The binder covered a patch of acylphosphatase, from candidate phyla bacteria, where a charged helix lies beside an exposed β-strand. The binder was a nanobody, numbered here sequentially along its chain. All structures and binding outcomes were computational estimates, and none was measured.

Target sequence: MAMAKARAIVRITGEVQGVGFRNFTVRKARPLGLSGYVQNLRDGSVRAEIEGERDQIEKLLEILKTEGPGQIENLEVIWSDYLDEFTGFGIQM

Starting nanobody: QVQLVESGGGLVQAGDSLRLSCAASGRTSGLYFMAWFRQAPGKEREFVAAINLRLGILYYADSVRGRFTISKDNAKNTVNLRMNSLKSEDTAIYYCAATEDPNATDPDDENVYEYWGQGTQVTVSS

A model of the two together, with the target as the first chain:
């Protein structure tokens, strides 16, 4: 079965640090079969790199936007090539 | 039925900025994604940027990362593409596209889009 694997490089701004956002992201990403990481940046934003099935990546992004803790002001996605770079999905400190 | 009209194309120098606009008219309340695609001579049409009109999620091709910004002007039913640091490789006809399908999961796939504008030429000279 041919499946579209992809990589999303994600930048999220708003009230997204210190509100449980990274833990929420991990909790939602793993059942979708996604790999990658989520990380707080020093400027207050959150970065994630997510690999897996394109439609599952899109589902995660919608879940973050509609159900995520805190308040997302902006969510930007760069689509890139799948590299199979990650094992599992976790918080990167 | 939705009509899309692009504007803002032109001839510019490498390093310049340019702003494209896509005005949507007709039955626009059901639109879910709007996007920009481009086609250079002799090449396949390629994804540039998209916006989820309901959720506000912004999507970009890696080739325009950090240089282009897509935005929505809610008051005017218009989607804009601000293009900074233009390169000769950005020379193309730029097309606006839209879809009403709320189940579309691939905003970068041109086959998702039901409505297309006529295109606006962007030419970047060195």
């Amino acid at each position: 079965m041919a499946m579209a694997k992809a990589r999303a490089i994600v930048r999220i701004t708003g009230e997204v640090q210190g509100v449980g956002f990274r833990n929420f992201t991990v909790r939602k990403a793993r059942p979708l079969g996604l790999s990658g990481y989520v990380q707080n940046l020093r400027d207050g934003s959150v970065r994630a790199e997510i690999e897996g099935e394109r439609d599952q990546i899109e589902k995660l992004l919608e879940i973050l936007k509609t159900e995520g803790p805190g308040q997302i002001e902006n969510l930007e996605v760069i689509w890139s090539d799948y590299l199979d770079e990650f094992t599992g999905f976790g918080i990167q400190m | 039925q939705v009509q899309l009209v692009e504007s803002g194309g032109g001839l510019v120098q490498a390093g310049d900025s340019l702003r494209l606009s896509c005005a949507a008219s007709g039955r626009t309340s059901g639109l879910y994604f709007m996007a920009w695609f481009r086609q250079a001579p002799g090449k396949e049409r390629e994804f540039v940027a998209a916006i989820n009109l309901r959720l506000g999620i912004l999507y970009y091709a890696d080739s325009v990362r950090g240089r282009f910004t897509i935005s929505k002007d809610n008051a005017k039913n218009t989607v804009n593409l601000r293009m900074n640091s233009l390169k000769s490789e950005d020379t193309a006809i730029y097309y606006c596209a839209a879809t009403e399908d709320p189940n579309a999961t691939d905003p970068d796939d041109e086959n998702v889009y039901e409505y297309w504008g006529q295109g606006t030429q962007v030419t970047v000279s060195s």

At the outset, binder L58 and Y60 paired through their backbones with the target strand at L75, V77 and W79. CDR2 also leaned against the helix, while CDR3 aspartates formed salt bridges with target R54. Each trial altered the parent sequence, meaning the best design up to that point.

The first trial, D109L, replaced a CDR3 aspartate that had no steady contact with the target. Introducing it increased predicted affinity, and the swap was kept. Leucine made no steady contact either, so the interface did not explain the gain.

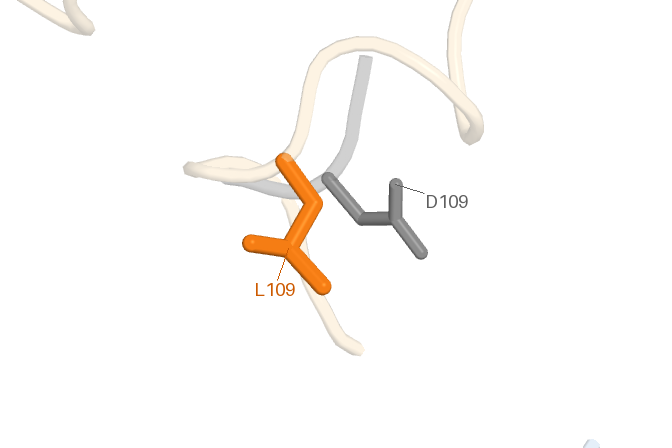
D109L, with no target residue near enough to draw; close-ups show old side chains in gray, new ones in orange and target residues in blue. Only one of the repeated predictions is pictured each time, with dashes for its possible hydrogen bonds; the discussion ignores those that don't recur across predictions.

P102G/D106G/P107V reworked CDR3, where P102 lacked steady contacts, D106 formed a salt bridge with target R54, and P107 grazed target E58 and W79. The variant was a stronger predicted binder and became the parent sequence. G106 and V107 both made backbone hydrogen bonds to target E58, and binder D62 joined the strand pairing at target W79, although binder Y59 lost its hold on E58. Unlike proline, valine has a backbone NH to donate, which may have helped, but no swap was tested alone.

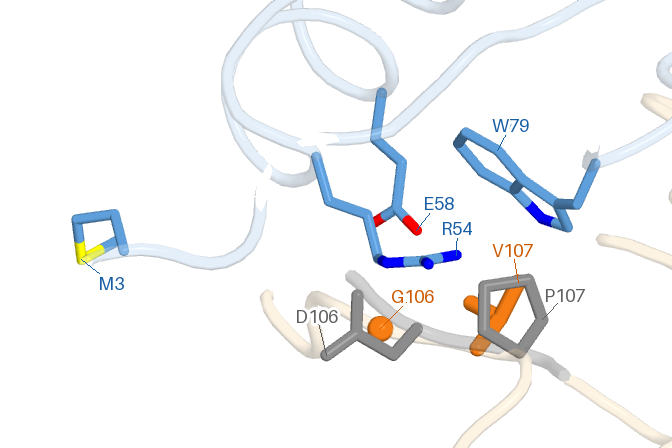
D106G/P107V beside target M3, R54, E58 and W79.

G106L/V107L enlarged the residues whose backbones now bonded to target E58. Set against the parent sequence, its computed binding was far inferior. L106 rested against target R54, but the backbone bonds to E58 disappeared, as did binder D62's bonds to target W79 and S80. The leucines perhaps held the loop away from the helix.

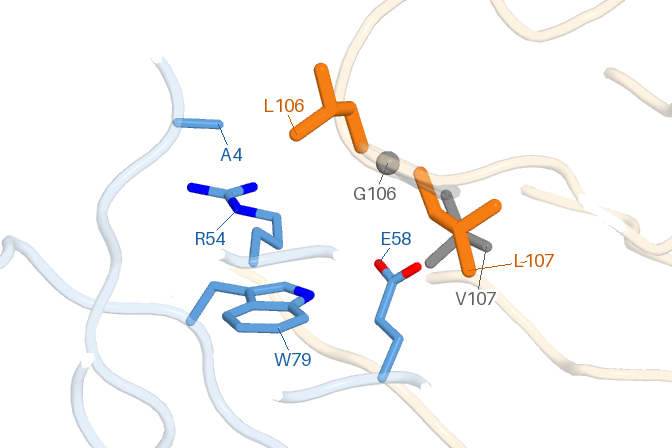
G106L/V107L with target A4, R54, E58 and W79.

G56N/E114K changed a CDR2 glycine that brushed target L75 and a CDR3 glutamate with no steady contact. The model indicated a stronger interface, and both swaps were carried forward. N56 only skimmed target K65 and L75, and K114 engaged nothing steadily, leaving the cause unclear.

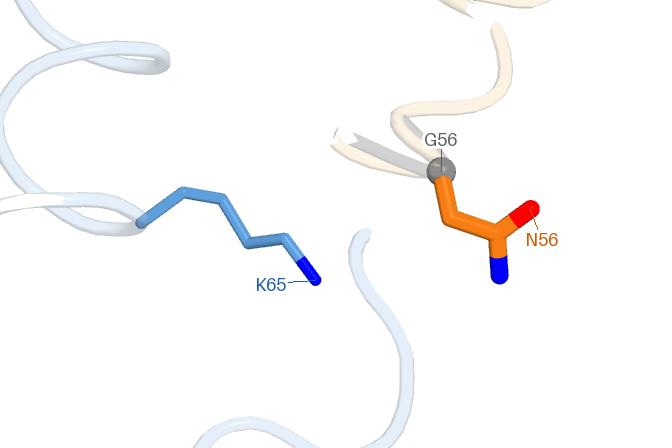
G56N near target K65.

I57D/L58Y/V107K came next. I57 nestled among target L61, E62, K65 and L75, L58 paired with the strand, and V107 held target E58. With these swaps the binder became far weaker in prediction, and no reliable complex emerged. Placing aspartate among leucines and beside a glutamate was plausibly costly, though the other swaps could have contributed.

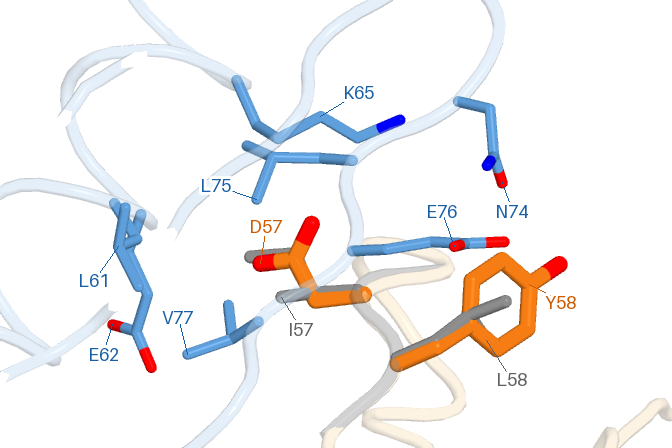
I57D/L58Y, overlaid on the parent's pose, with target L61, E62, K65 and N74 through V77.

N52E/Y59A altered CDR2, where N52 grazed target E62 and Y59 lay against target V77 and W79. Introducing the pair sharply decreased predicted affinity and left the binding geometry uncertain. Alanine presumably uncovered a hydrophobic surface, while the new glutamate may have repelled target E62.

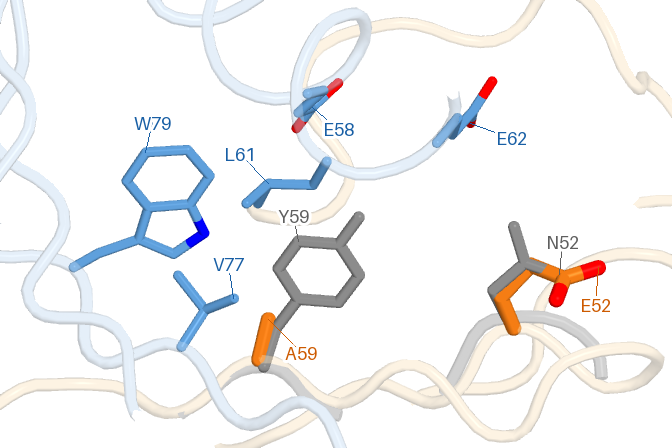
N52E/Y59A, overlaid on the parent's pose, with target E58, L61, E62, V77 and W79.

G106H replaced only the glycine whose backbone bonded to target E58. This variant was a weaker predicted binder than the parent sequence. Histidine retained that bond and reached target R54, but binder D108 lost contact with target W79. The added side chain may have displaced the neighboring part of the loop.

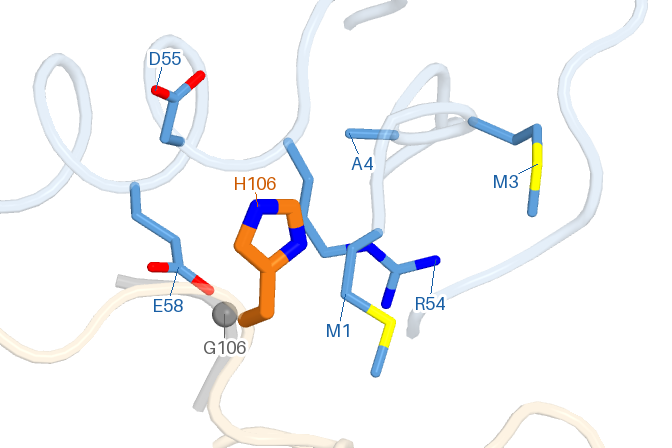
G106H with target M1, M3, A4, R54, D55 and E58.

In N52V/V107Y/L109V, the original residues respectively brushed target E62, held target E58 and grazed target M3. Computed binding proved far inferior. Neither valine made steady contact, while Y107 hydrogen-bonded to target R54 and W79. However, its backbone bond to E58 was gone, and binder Y60 and D62 no longer paired with W79. The new bonds apparently could not repay those losses.

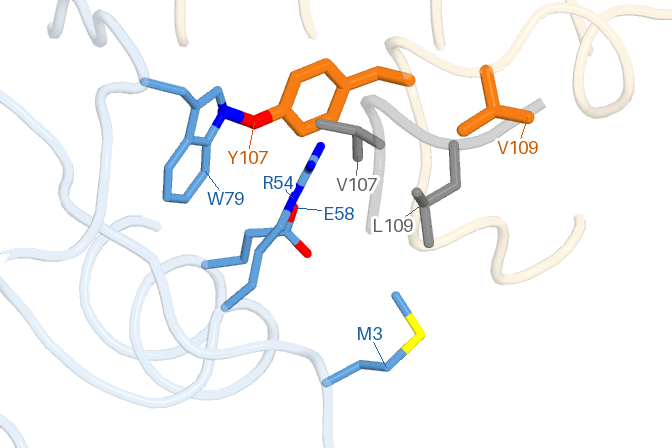
V107Y/L109V with target M3, R54, E58 and W79.

N52K/L55E/D108Q involved both CDR2 and CDR3. N52 skimmed target E62, L55 lay against target E62 and T66, and D108 formed a salt bridge with target R54. The model indicated a greatly weakened interface, with no trustworthy placement. Glutamine could not preserve the salt bridge, and glutamate at 55 would face an acidic partner, so either might have been responsible.

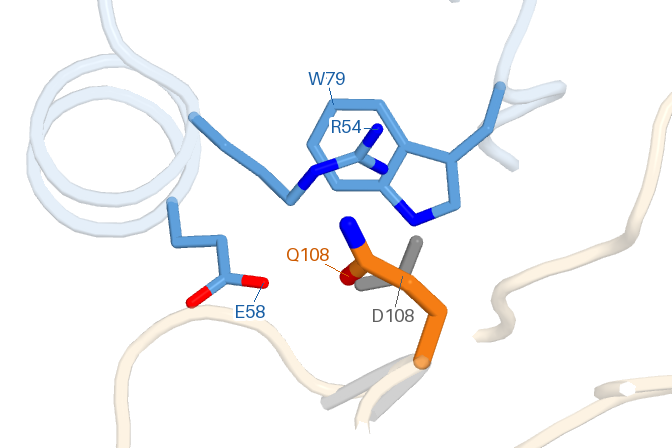
D108Q, overlaid on the parent's pose, with target R54, E58 and W79.

A104H/G106Y put rings in place of an alanine that grazed target E58 and the glycine bonded to it. Once they were introduced, predicted binding became much weaker. H104 found no steady partner, and Y106 leaned on target R54 without bonding to E58. Binder Y59 regained E58, but L55 and I57 lost some helix contacts and Y60 lost its pairing with target W79, suggesting that the whole binder had shifted.

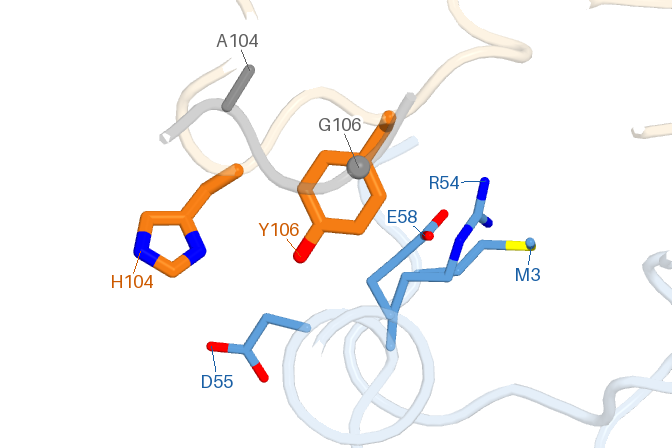
A104H/G106Y with target M3, R54, D55 and E58.

N52D/N56T/G106D changed the asparagines lightly touching target E62, K65 and L75, and restored aspartate where glycine bonded to target E58. These swaps greatly decreased predicted affinity, and the complex could not be modelled with confidence. Extra negative charge near target E58 and E62 was a possible cause, although the starting design had accommodated D106 in a different loop sequence.

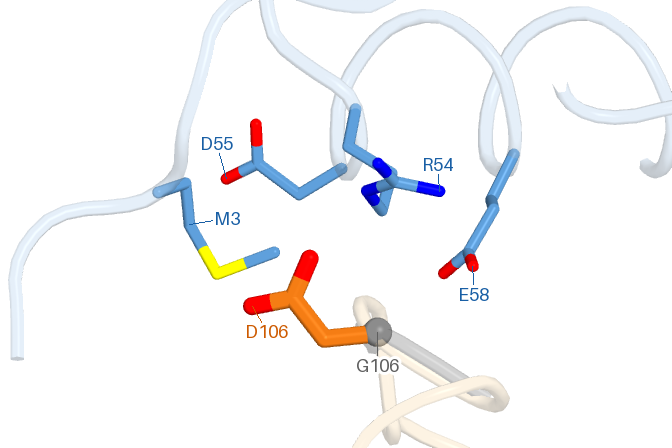
G106D, overlaid on the parent's pose, with target M3, R54, D55 and E58.

L58F/Y59W enlarged the CDR2 residues lying along target L75 through W79. The variant was a far weaker predicted binder. F58 preserved the strand pairing and W59 additionally reached target E58 and L61, but binder V107 and D108 lost packing against target E58 and R54, respectively. The larger indole may have crowded CDR3.

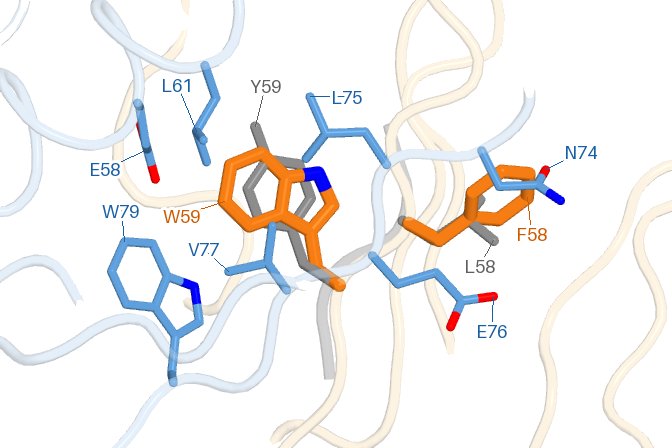
L58F/Y59W with target E58, L61, N74 through V77, and W79.

F33S/L55G/L58N removed hydrophobic side chains: F33 in CDR1 brushed target E62, L55 covered target E62 and T66, and L58 rested on target E76. Against the parent sequence, computed binding was far inferior. S33 made no steady contact, G55 merely grazed target K65, and N58 kept the strand pairing without packing against E76. Backbone pairing seemed insufficient without the surrounding side-chain cover.

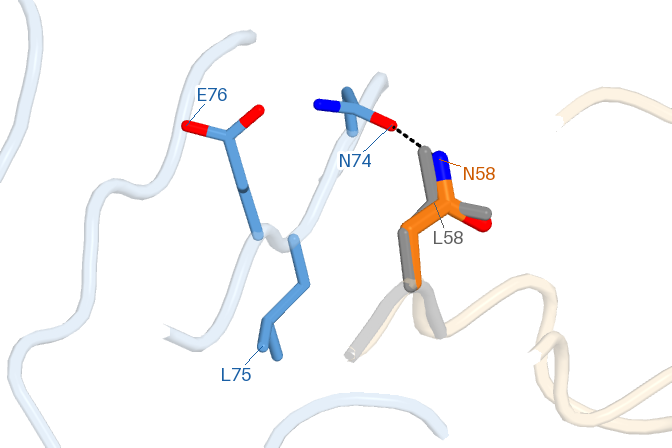
L58N with target N74, L75 and E76.

L55P/I57V/L109F altered L55, which also made a backbone bond to target K65, its helix-facing neighbor I57, and L109, which skimmed target M3. The model indicated a much weaker interface and settled on no dependable arrangement. Proline may have distorted CDR2, and valine may have underfilled the space between helix and strand.

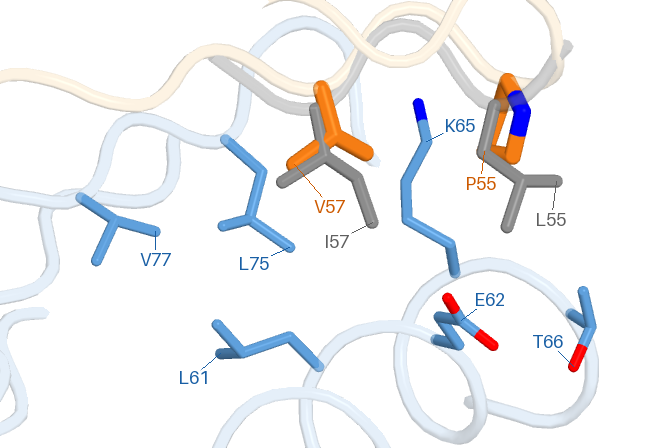
L55P/I57V, overlaid on the parent's pose, with target L61, E62, K65, T66, L75 and V77.

T105Y/G106K/V107S replaced a threonine touching target D55 and the residues bonded to target E58. The binder became neither tighter nor weaker to any clear degree in prediction, so the parent sequence stayed. Y105 spread across target D55, E58, K59 and E62, K106 lay against target R54, and S107 bonded to E58 through backbone and side chain. These gains perhaps offset the lost backbone bond at 106, where glycine was evidently not indispensable.

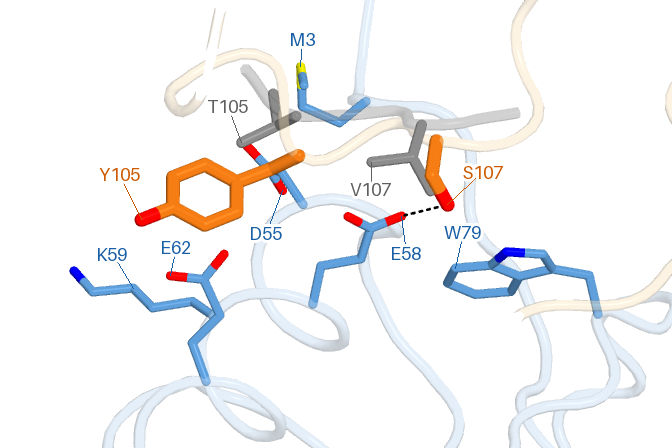
T105Y/V107S with target M3, D55, E58, K59, E62 and W79.

L55N/L58M exchanged the leucines resting on target E62 and T66 and on target E76. Introducing them greatly decreased predicted affinity. M58 preserved the strand pairing and added contact with target N74, whereas N55 held target K65 but no longer covered E62 or T66. That loss was the likelier cause, though it was not isolated.

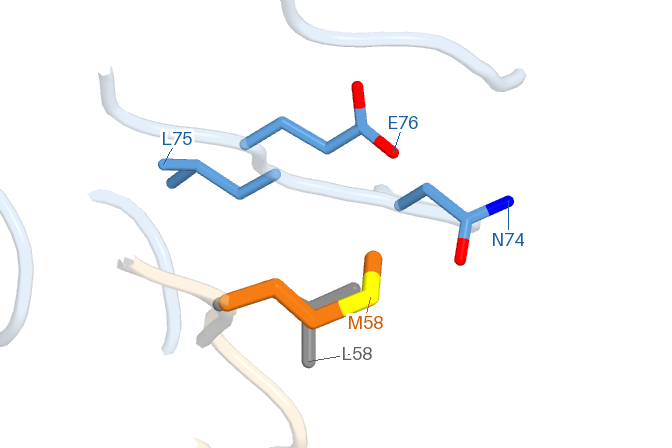
L58M with target N74, L75 and E76.

The best design overall came from the fourth trial and carried G56N/P102G/D106G/P107V/D109L/E114K. Its predicted binding was far better than that of the starting nanobody, with a confidently modelled interface.

Final nanobody: QVQLVESGGGLVQAGDSLRLSCAASGRTSGLYFMAWFRQAPGKEREFVAAINLRLNILYYADSVRGRFTISKDNAKNTVNLRMNSLKSEDTAIYYCAATEDGNATGVDLENVYKYWGQGTQVTVSS

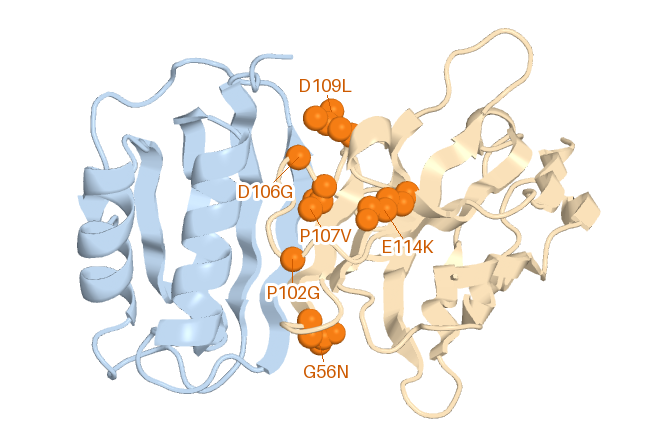
The final complex, with the target in pale blue, the binder in pale orange and side chains differing from the start as orange spheres.

Against this target, the predictions favored backbone pairing of binder L58, Y60 and D62 with the strand from target L75 to W79, supported by nonpolar packing. That meant leucine at binder positions 55 and 58, isoleucine at 57 between helix and strand, and tyrosine at 59 over target V77 and W79. In CDR3, they favored a backbone able to bond to target E58, with glycine at 106 and a compact valine or serine at 107, alongside D108 facing target R54.

The predictions disfavored new acidic residues near target E58 and E62, polar or shortened replacements for the CDR2 hydrophobes, and most added bulk at binder positions 106 and 107. Because swaps were usually combined, these preferences were firmer for regions than for single residues. Extra side-chain contacts generally brought no predicted benefit when they displaced existing packing or backbone bonds.